The target was 6-carboxy-5,6,7,8-tetrahydropterin synthase, a bacterial enzyme. The site spanned several strands, neighbouring loops and a helix with exposed nonpolar side chains, and the binder was a 65-residue minibinder that met it with two helices.

Target sequence: MYQVTREIQFCYGHRLLNYKGKCKNLHGHNGLAVITIESKQLDELGMVTDFSNIKAVVSQWIDDNLDHRMILSQEDPLLPVLKSAGEPVFVMNVNPTAESIAKLIFDFVDGAGFPVTKVTLWETASCFATYSKV

Starting binder: SADADFIRRLAGLAPIVRQIAADHEAGRPSDPALVAGLSPADLDALYAVLDFRLWMWDQRRKRKQ

Here is the predicted structure of the unmutated complex.
């Protein structure tokens, strides 16, 4: 089994509904998305996939949807207020935890046709969450 | 609740947040009259949103360099 990894940096803000800790308030991260692609075979160039293709598709989607945005649950009562204040937002149908954002990225990469096996989102140098399809 | 109070205060401050953000994006100094009549609790809510927004702009500027 061959593996390749793509790392994509972006920044985002979020908060979590009904959370008892520090994450109940607005806060931001310099996030690192680590994307793992797997295959049993190599292409005619000896590669699992083209780095340029991953970068072009996945980085553009992150830039358009997540980068420099406040990520909020659709049920967050702060959402209409931040929109009224001119804040660029991305809306999720679940609490935007590191876990659910990792899954969001995974689902996009998978839907784009890449053989993705896991996505890890680092919120800090020591804090991360991973989504894997079994 | 404290979250409900924060949201209510911020809803009333939305035009001020927009004006300060627009001035910052344009490189204009903020007008101190915008905040002159605000209570300490209003200033706390304003600061919570603006501090995060300024952090985001600083990340954008760093990436361009």
């Amino acid at each position: 089994m061959y593996q390749v990894t793509r790392e994509i940096q972006f920044c985002y803000g979020h908060r979590l509904l009904n959370y008892k800790g520090k994450c109940k308030n607005l806060h931001g991260h310099n996030g690192l998305a680590v994307i793992t692609i797997e295959s049993k075979q190599l292409d005619e160039l000896g590669m699992v996939t083209d780095f340029s293709n991953i970068k072009a598709v996945v980085s553009q989607w992150i830039d358009d949807n997540l980068d420099h945005r406040m990520i909020l649950s659709q049920e967050d009562p702060l959402l209409p207020v931040l929109k009224s204040a001119g804040e660029p937002v991305f809306v999720m149908n679940v609490n935007p935890t590191a876990e659910s954002i990792a899954k969001l990225i995974f689902d996009f990469v998978d839907g784009a046709g890449f053989p993705v096996t896991k996505v890890t989102l680092w919120e800090t140098a020591s804090c991360f969450a991973t989504y894997s399809k079994v | 609740s404290a979250d409900a109070d924060f949201i209510r205060r911020l809803a009333g401050l939305a035009p001020i947040v927009r004006q300060i953000a627009a001035d910052h994006e344009a490189g204009r100094p903020s007008d101190p009259a915008l905040v002159a009549g605000l209570s300490p609790a209003d200033l706390d809510a304003l600061y919570a949103v603006l501090d995060f927004r300024l952090w985001m702009w600083d990340q954008r500027r760093k990436r361009k360099q």

Binder helix 1 initially lay along target L78, V81 and A85. Helix 2 crossed the target strands around C11 and G28 and the loops bearing H68 and E87. All structures and binding outcomes here were predicted in silico, not measured. Each design was made from, and compared with, the reference, meaning the best design up to that point.

## Design 1: A14M and F52W

With A14M and F52W, the design outperformed the starting binder in silico. In helix 1, alanine had touched target S84 and A85, whereas the longer methionine reached L82, A85 and E87. In helix 2, tryptophan kept the phenylalanine's contacts with target G13 and M70 and traded H27 for Y12, G28 and R69. Either larger side chain may have buried more surface, but their effects were not separated. This became the reference.

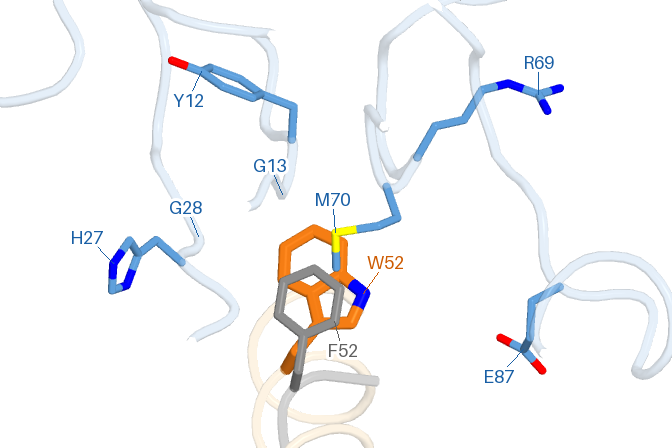
F52W among target Y12, G13, H27, G28, R69 and M70, with the old side chain in gray, the new one in orange and target residues in blue. Each close-up shows one of several predicted models, with close polar atoms joined by dashes; the text counts only contacts that most of the models share.

## Design 2: L10I and Q59I

Combining L10I with Q59I reduced predicted binding. Binder position 10 exchanged target V81 for L78. In helix 2, I59 still rested against target C11, but its hydrocarbon side chain could not form the glutamine's hydrogen bond to N30, a plausible part of the cost. Neither replacement was kept.

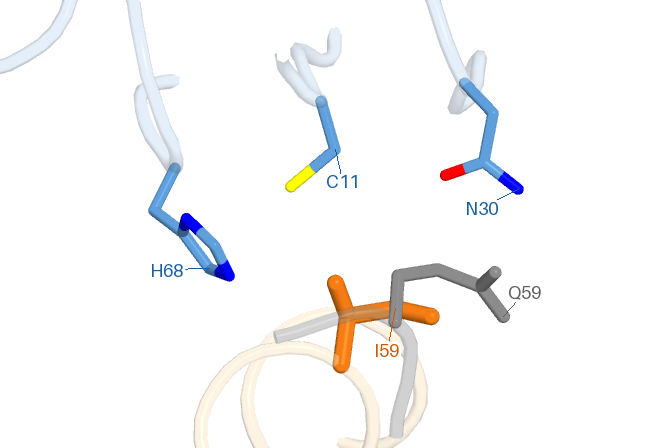
Q59I beside target C11, N30 and H68.

## Design 3: R18P and R60L

The R18P and R60L design underperformed in silico and was set aside. Binder R18 had formed a salt bridge with target E87 and a hydrogen bond to the backbone of A85; proline only grazed those residues and, lacking a backbone NH, may also have disturbed helix 1. Binder L60 stayed against target H68 but lost the backbone hydrogen bond there.

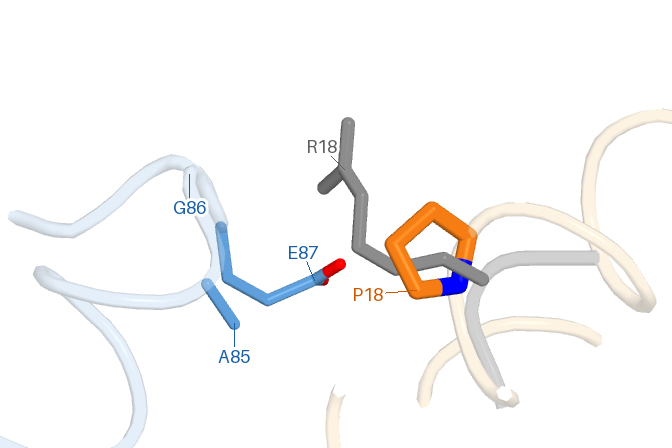
R18P near target A85, G86 and E87.

## Design 4: F6D and A11W

After F6D and A11W, predicted binding was greatly reduced. In the reference, these helix 1 positions had touched target K24 and V81, respectively. The variant could not be placed reliably, so its contacts were unknown. Removing an aromatic surface or crowding a small space could each have been responsible. The reference stood.

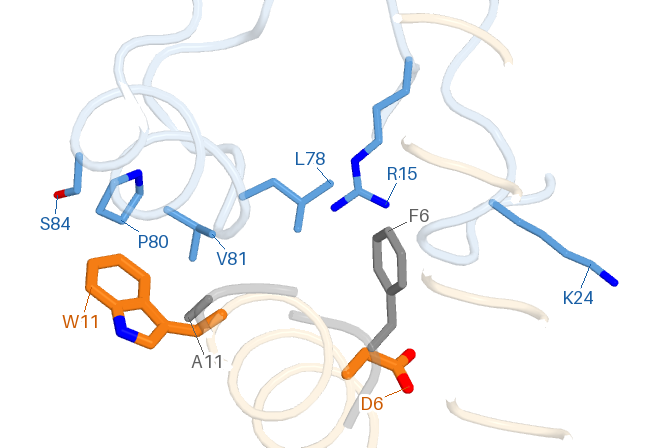
A11W and F6D with target R15, K24, L78, P80, V81 and S84.

## Design 5: R53Q and Q59H

Pairing R53Q with Q59H made the modelled interface deteriorate sharply, and both were dropped. Binder R53 had supplied a salt bridge to target E87, and binder Q59 a hydrogen bond to target N30. No dependable arrangement of the complex emerged, although glutamine lacks arginine's charge and histidine positions its polar atoms differently from glutamine.

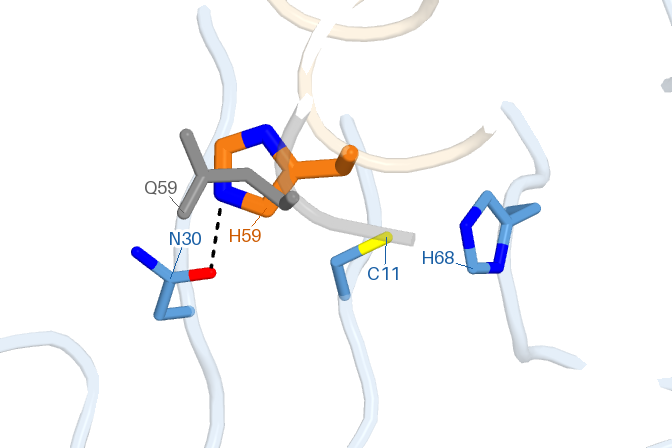
Q59H with target C11, N30 and H68.

## Design 6: V49Y and R60Y

Two helix 2 replacements, V49Y and R60Y, greatly improved predicted binding. Binder V49 had reached only target L26. Tyrosine kept that contact, extended to L82 and E87, and hydrogen-bonded to E87: a ring tipped with a hydroxyl seemed well suited to a nonpolar patch beside a carboxylate. Binder Y60 lay against target H68 without the earlier backbone hydrogen bond. The contacts pointed toward position 49, but neither replacement was tested alone. Both entered the reference.

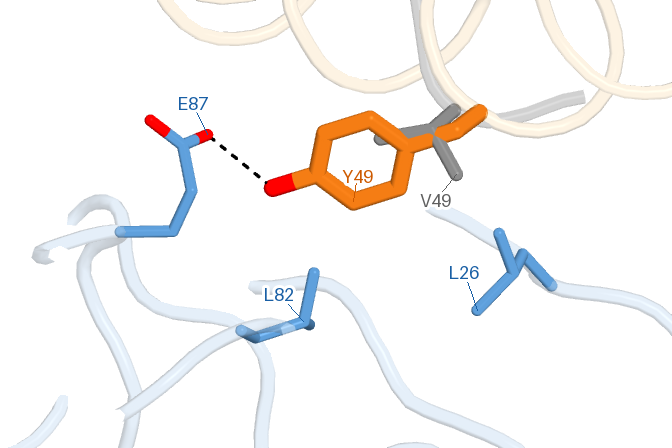
V49Y alongside target L26, L82 and E87.

## Design 7: Q19R and Y49I

Carrying Q19R and Y49I, this design underperformed by a wide margin in silico. Binder position 19 had no persistent target contact with either side chain. Isoleucine at 49, like the earlier valine, touched only target L26, giving up L82 and the hydrogen bond to E87. This suggested that a short, branched side chain could not do the tyrosine's work. The reference was retained.

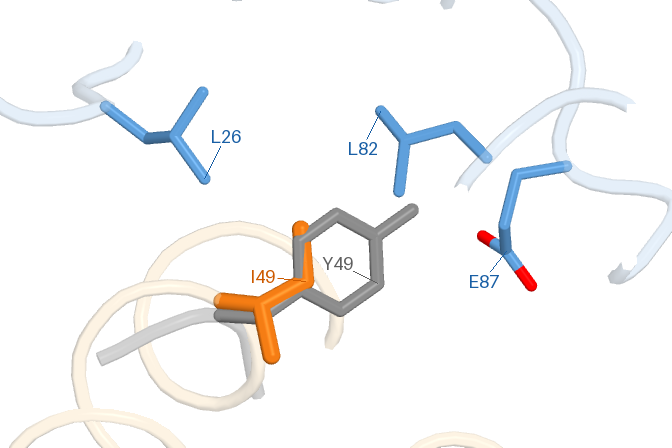
Y49I with target L26, L82 and E87.

## Design 8: M14A and A48Q

With M14A and A48Q, the modelled interface deteriorated substantially. Alanine at binder position 14 touched target S84 and A85 but no longer reached L82, and nearby binder R18 lost its hydrogen bond and salt bridge. Binder position 48 remained peripheral, brushing target N25 instead of L26. New contacts elsewhere along helix 1 apparently did not compensate, and the pair was discarded.

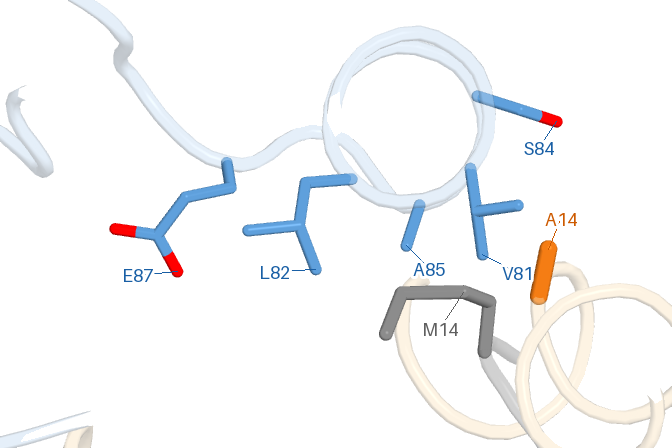
M14A beside target V81, L82, S84, A85 and E87.

## Design 9: Y49R and W55T

Y49R together with W55T reduced predicted binding severely. Binder Y49 had linked target L26, L82 and E87, while binder W55 had covered target strand residues C11, G28, H29 and N30. The variant's placement was too uncertain to read contacts from, but losing two broad aromatic surfaces was a likely cause. Neither replacement went forward.

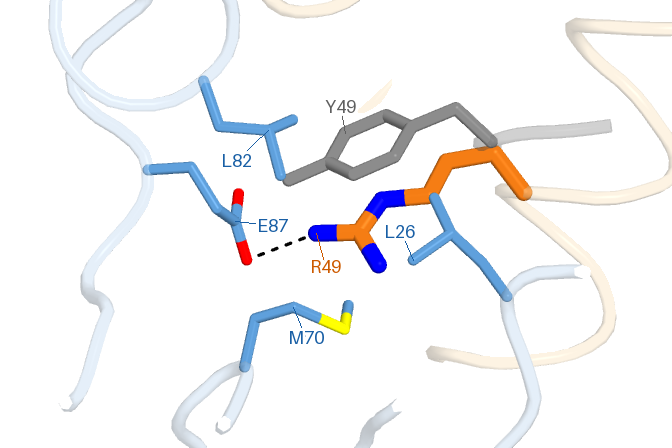
Y49R among target L26, M70, L82 and E87.

## Design 10: W52V

The single replacement W52V improved the modelled interface. Tryptophan had contacted target G13, R69 and M70; valine sat against L26, H27 and M70. Elsewhere, binder Y49 gained target M70, binder M14 gained target V81, and binder F6 regained target L78. The smaller side chain may have let its neighbours settle more closely. This became the reference, showing that a residue carried forward as part of a pair could still be bettered.

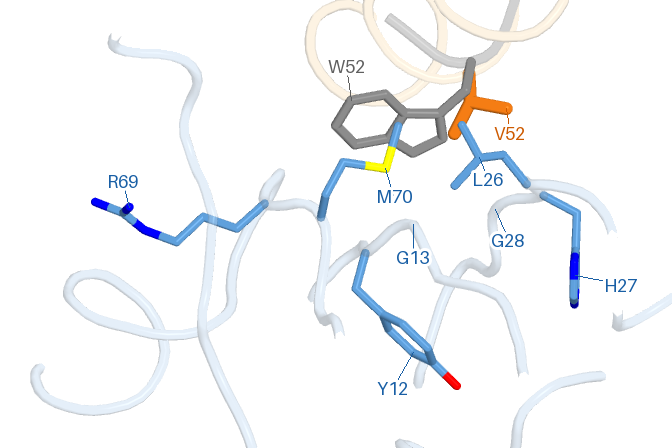
W52V amid target G13, L26, H27, R69 and M70.

## Design 11: M14Y and R53A

The design with M14Y and R53A strongly underperformed in silico and was not kept. Binder Y14 gained a hydrogen bond to target E87 but lost the methionine's nonpolar contacts with V81 and L82. Binder A53 lacked both the arginine's salt bridge to target E87 and its contact with P88. The new hydrogen bond seemed a poor exchange for those losses.

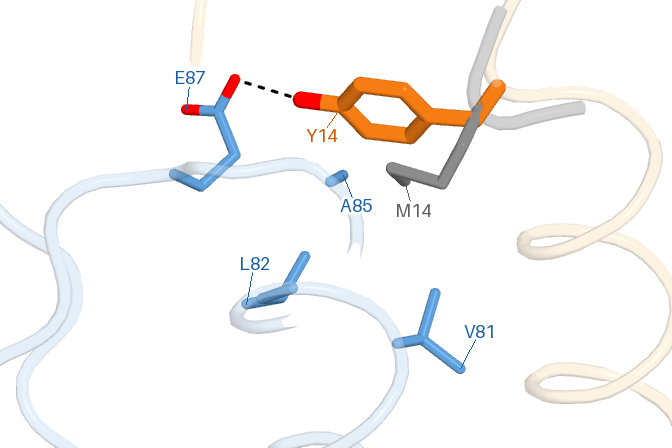
M14Y near target V81, L82, A85 and E87.

## Design 12: A11I

On its own, A11I reduced predicted binding. Both side chains touched target V81, but with isoleucine present, binder M14, one helical turn away, lost target V81 and L82. Binder W57 also lost target H68. The added bulk may have held helix 1 off the target helix, and alanine remained in the reference.

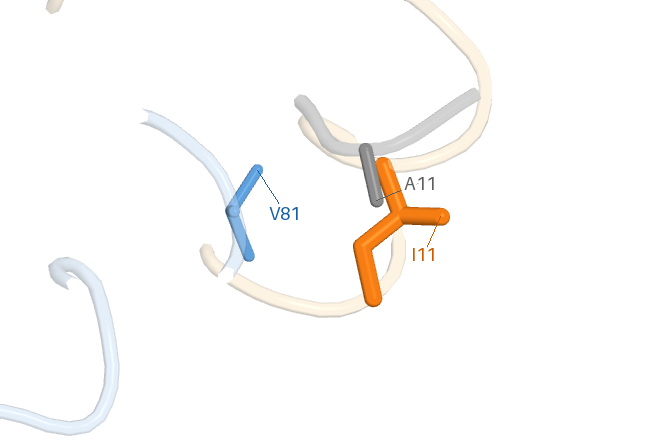
A11I next to target V81.

## Design 13: M14L and M56S

When M14L and M56S were introduced, the modelled interface deteriorated. Binder L14 preserved the contacts with target V81, L82 and A85 and added E87. In helix 2, however, binder M56 had nestled among target Y12, H68, R69 and M70, and the short, polar serine made no lasting contact. The binder also shifted on the target. Position 56 was the likelier cause, though it was not isolated, and both methionines stayed.

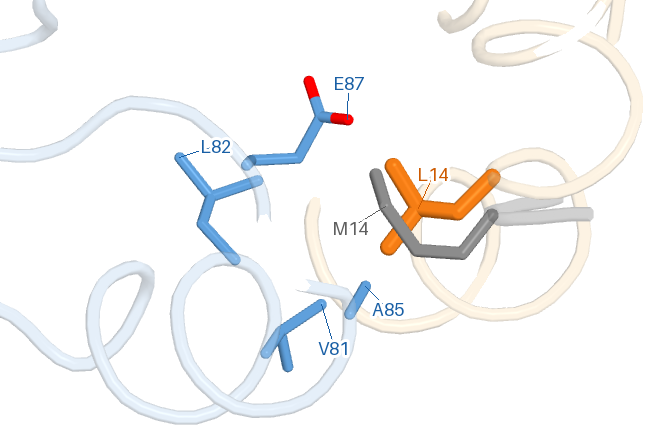
M14L with target V81, L82, A85 and E87.

## Design 14: R53F

R53F alone greatly reduced predicted binding. Phenylalanine maintained the contact with target P88 but could not replace the salt bridge to E87. Farther along helix 2, binder K64 lost its salt bridge to target D63. Nonpolar bulk was apparently no substitute for a polar partner beside the glutamate, and the reference kept its arginine.

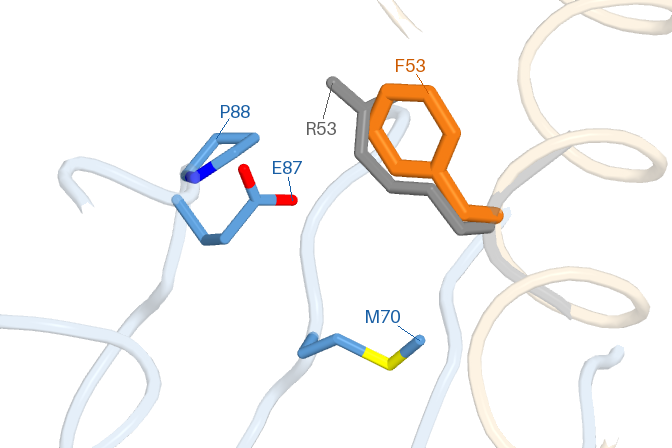
R53F beside target M70, E87 and P88.

## Design 15: Y49E and R63L

With Y49E and R63L, the design underperformed heavily in silico and was dropped. Binder Y49 had contacted target M70, L82 and E87, while binder R63 had lain against target Q9 and F10 and formed a salt bridge with D67. No trustworthy geometry was obtained for the variant. Glutamate may have repelled target E87, and leucine offered no charge for D67.

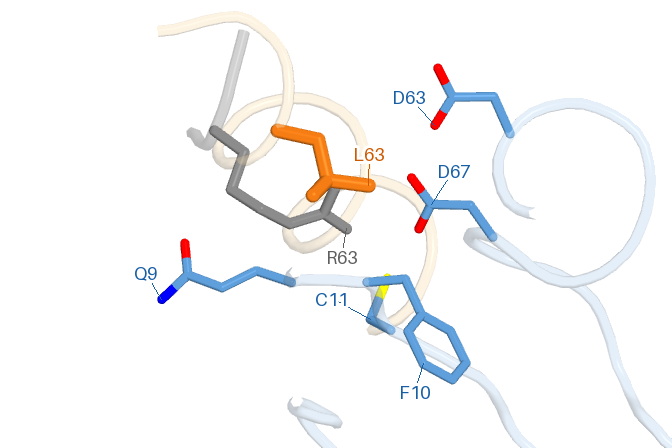
R63L, with the variant laid onto the earlier design's pose, near target Q9, F10, C11, D63 and D67.

## Design 16: R53H

Following R53H, predicted binding was reduced. Histidine hydrogen-bonded to target E87, but the salt bridge and the P88 contact disappeared. The penalty was smaller than with phenylalanine, consistent with a polar, mostly neutral side chain recovering part of arginine's contribution. The reference was unchanged.

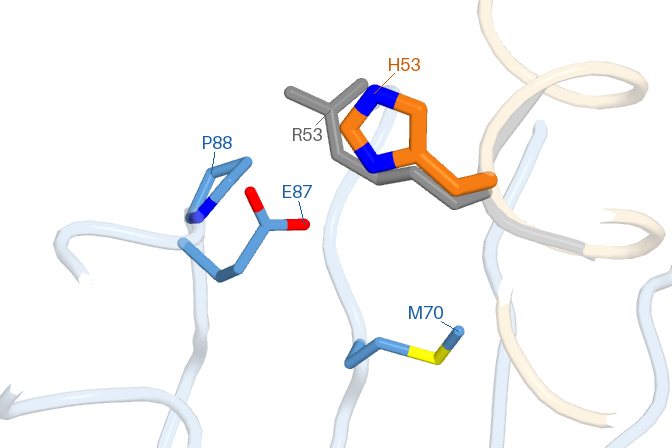
R53H with target M70, E87 and P88.

## What the target favored

Design 10 was the best overall and far outperformed the starting binder in silico, differing from it by A14M, V49Y, F52V and R60Y.

Final binder: SADADFIRRLAGLMPIVRQIAADHEAGRPSDPALVAGLSPADLDALYAYLDVRLWMWDQYRKRKQ

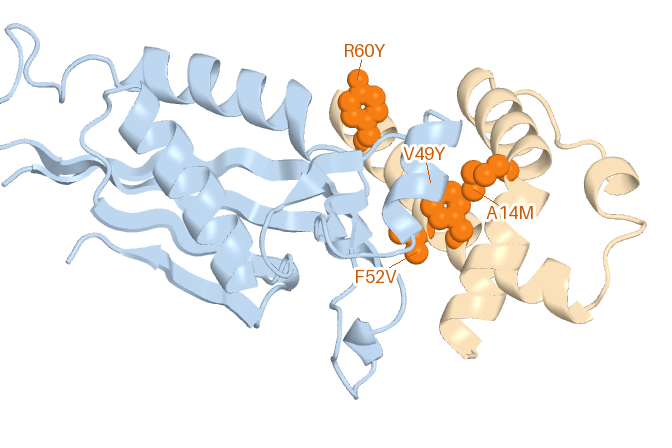
The whole final complex, with the target in pale blue, the binder in pale orange and side chains that differ from the start as orange spheres.

The predictions favored surrounding target E87 with complementary partners: binder R18 and R53 for salt bridges, and Y49 for a hydrogen bond combined with packing against target M70 and L82. Position 53 had the most direct evidence, with arginine ahead of histidine and well ahead of phenylalanine. Along helix 1, they favored a small alanine at 11 and a long, nonpolar methionine at 14, facing target V81, L82 and A85.

On helix 2, compact valine was preferred to tryptophan at 52. The best modelled interface also held an aromatic W55 over the target strands, a flexible, nonpolar M56 beside target Y12 and M70, a hydrogen-bonding Q59 at target N30, Y60 against target H68, and a positive R63 at target D67, although these positions were varied only in pairs.

The predictions argued against extra bulk at binder positions 11 and 52 and against losing the charge at 53. With the less certain evidence of paired replacements, they also disfavored proline at 18, short branched or charged residues at 49, and small polar residues at 55 or 56.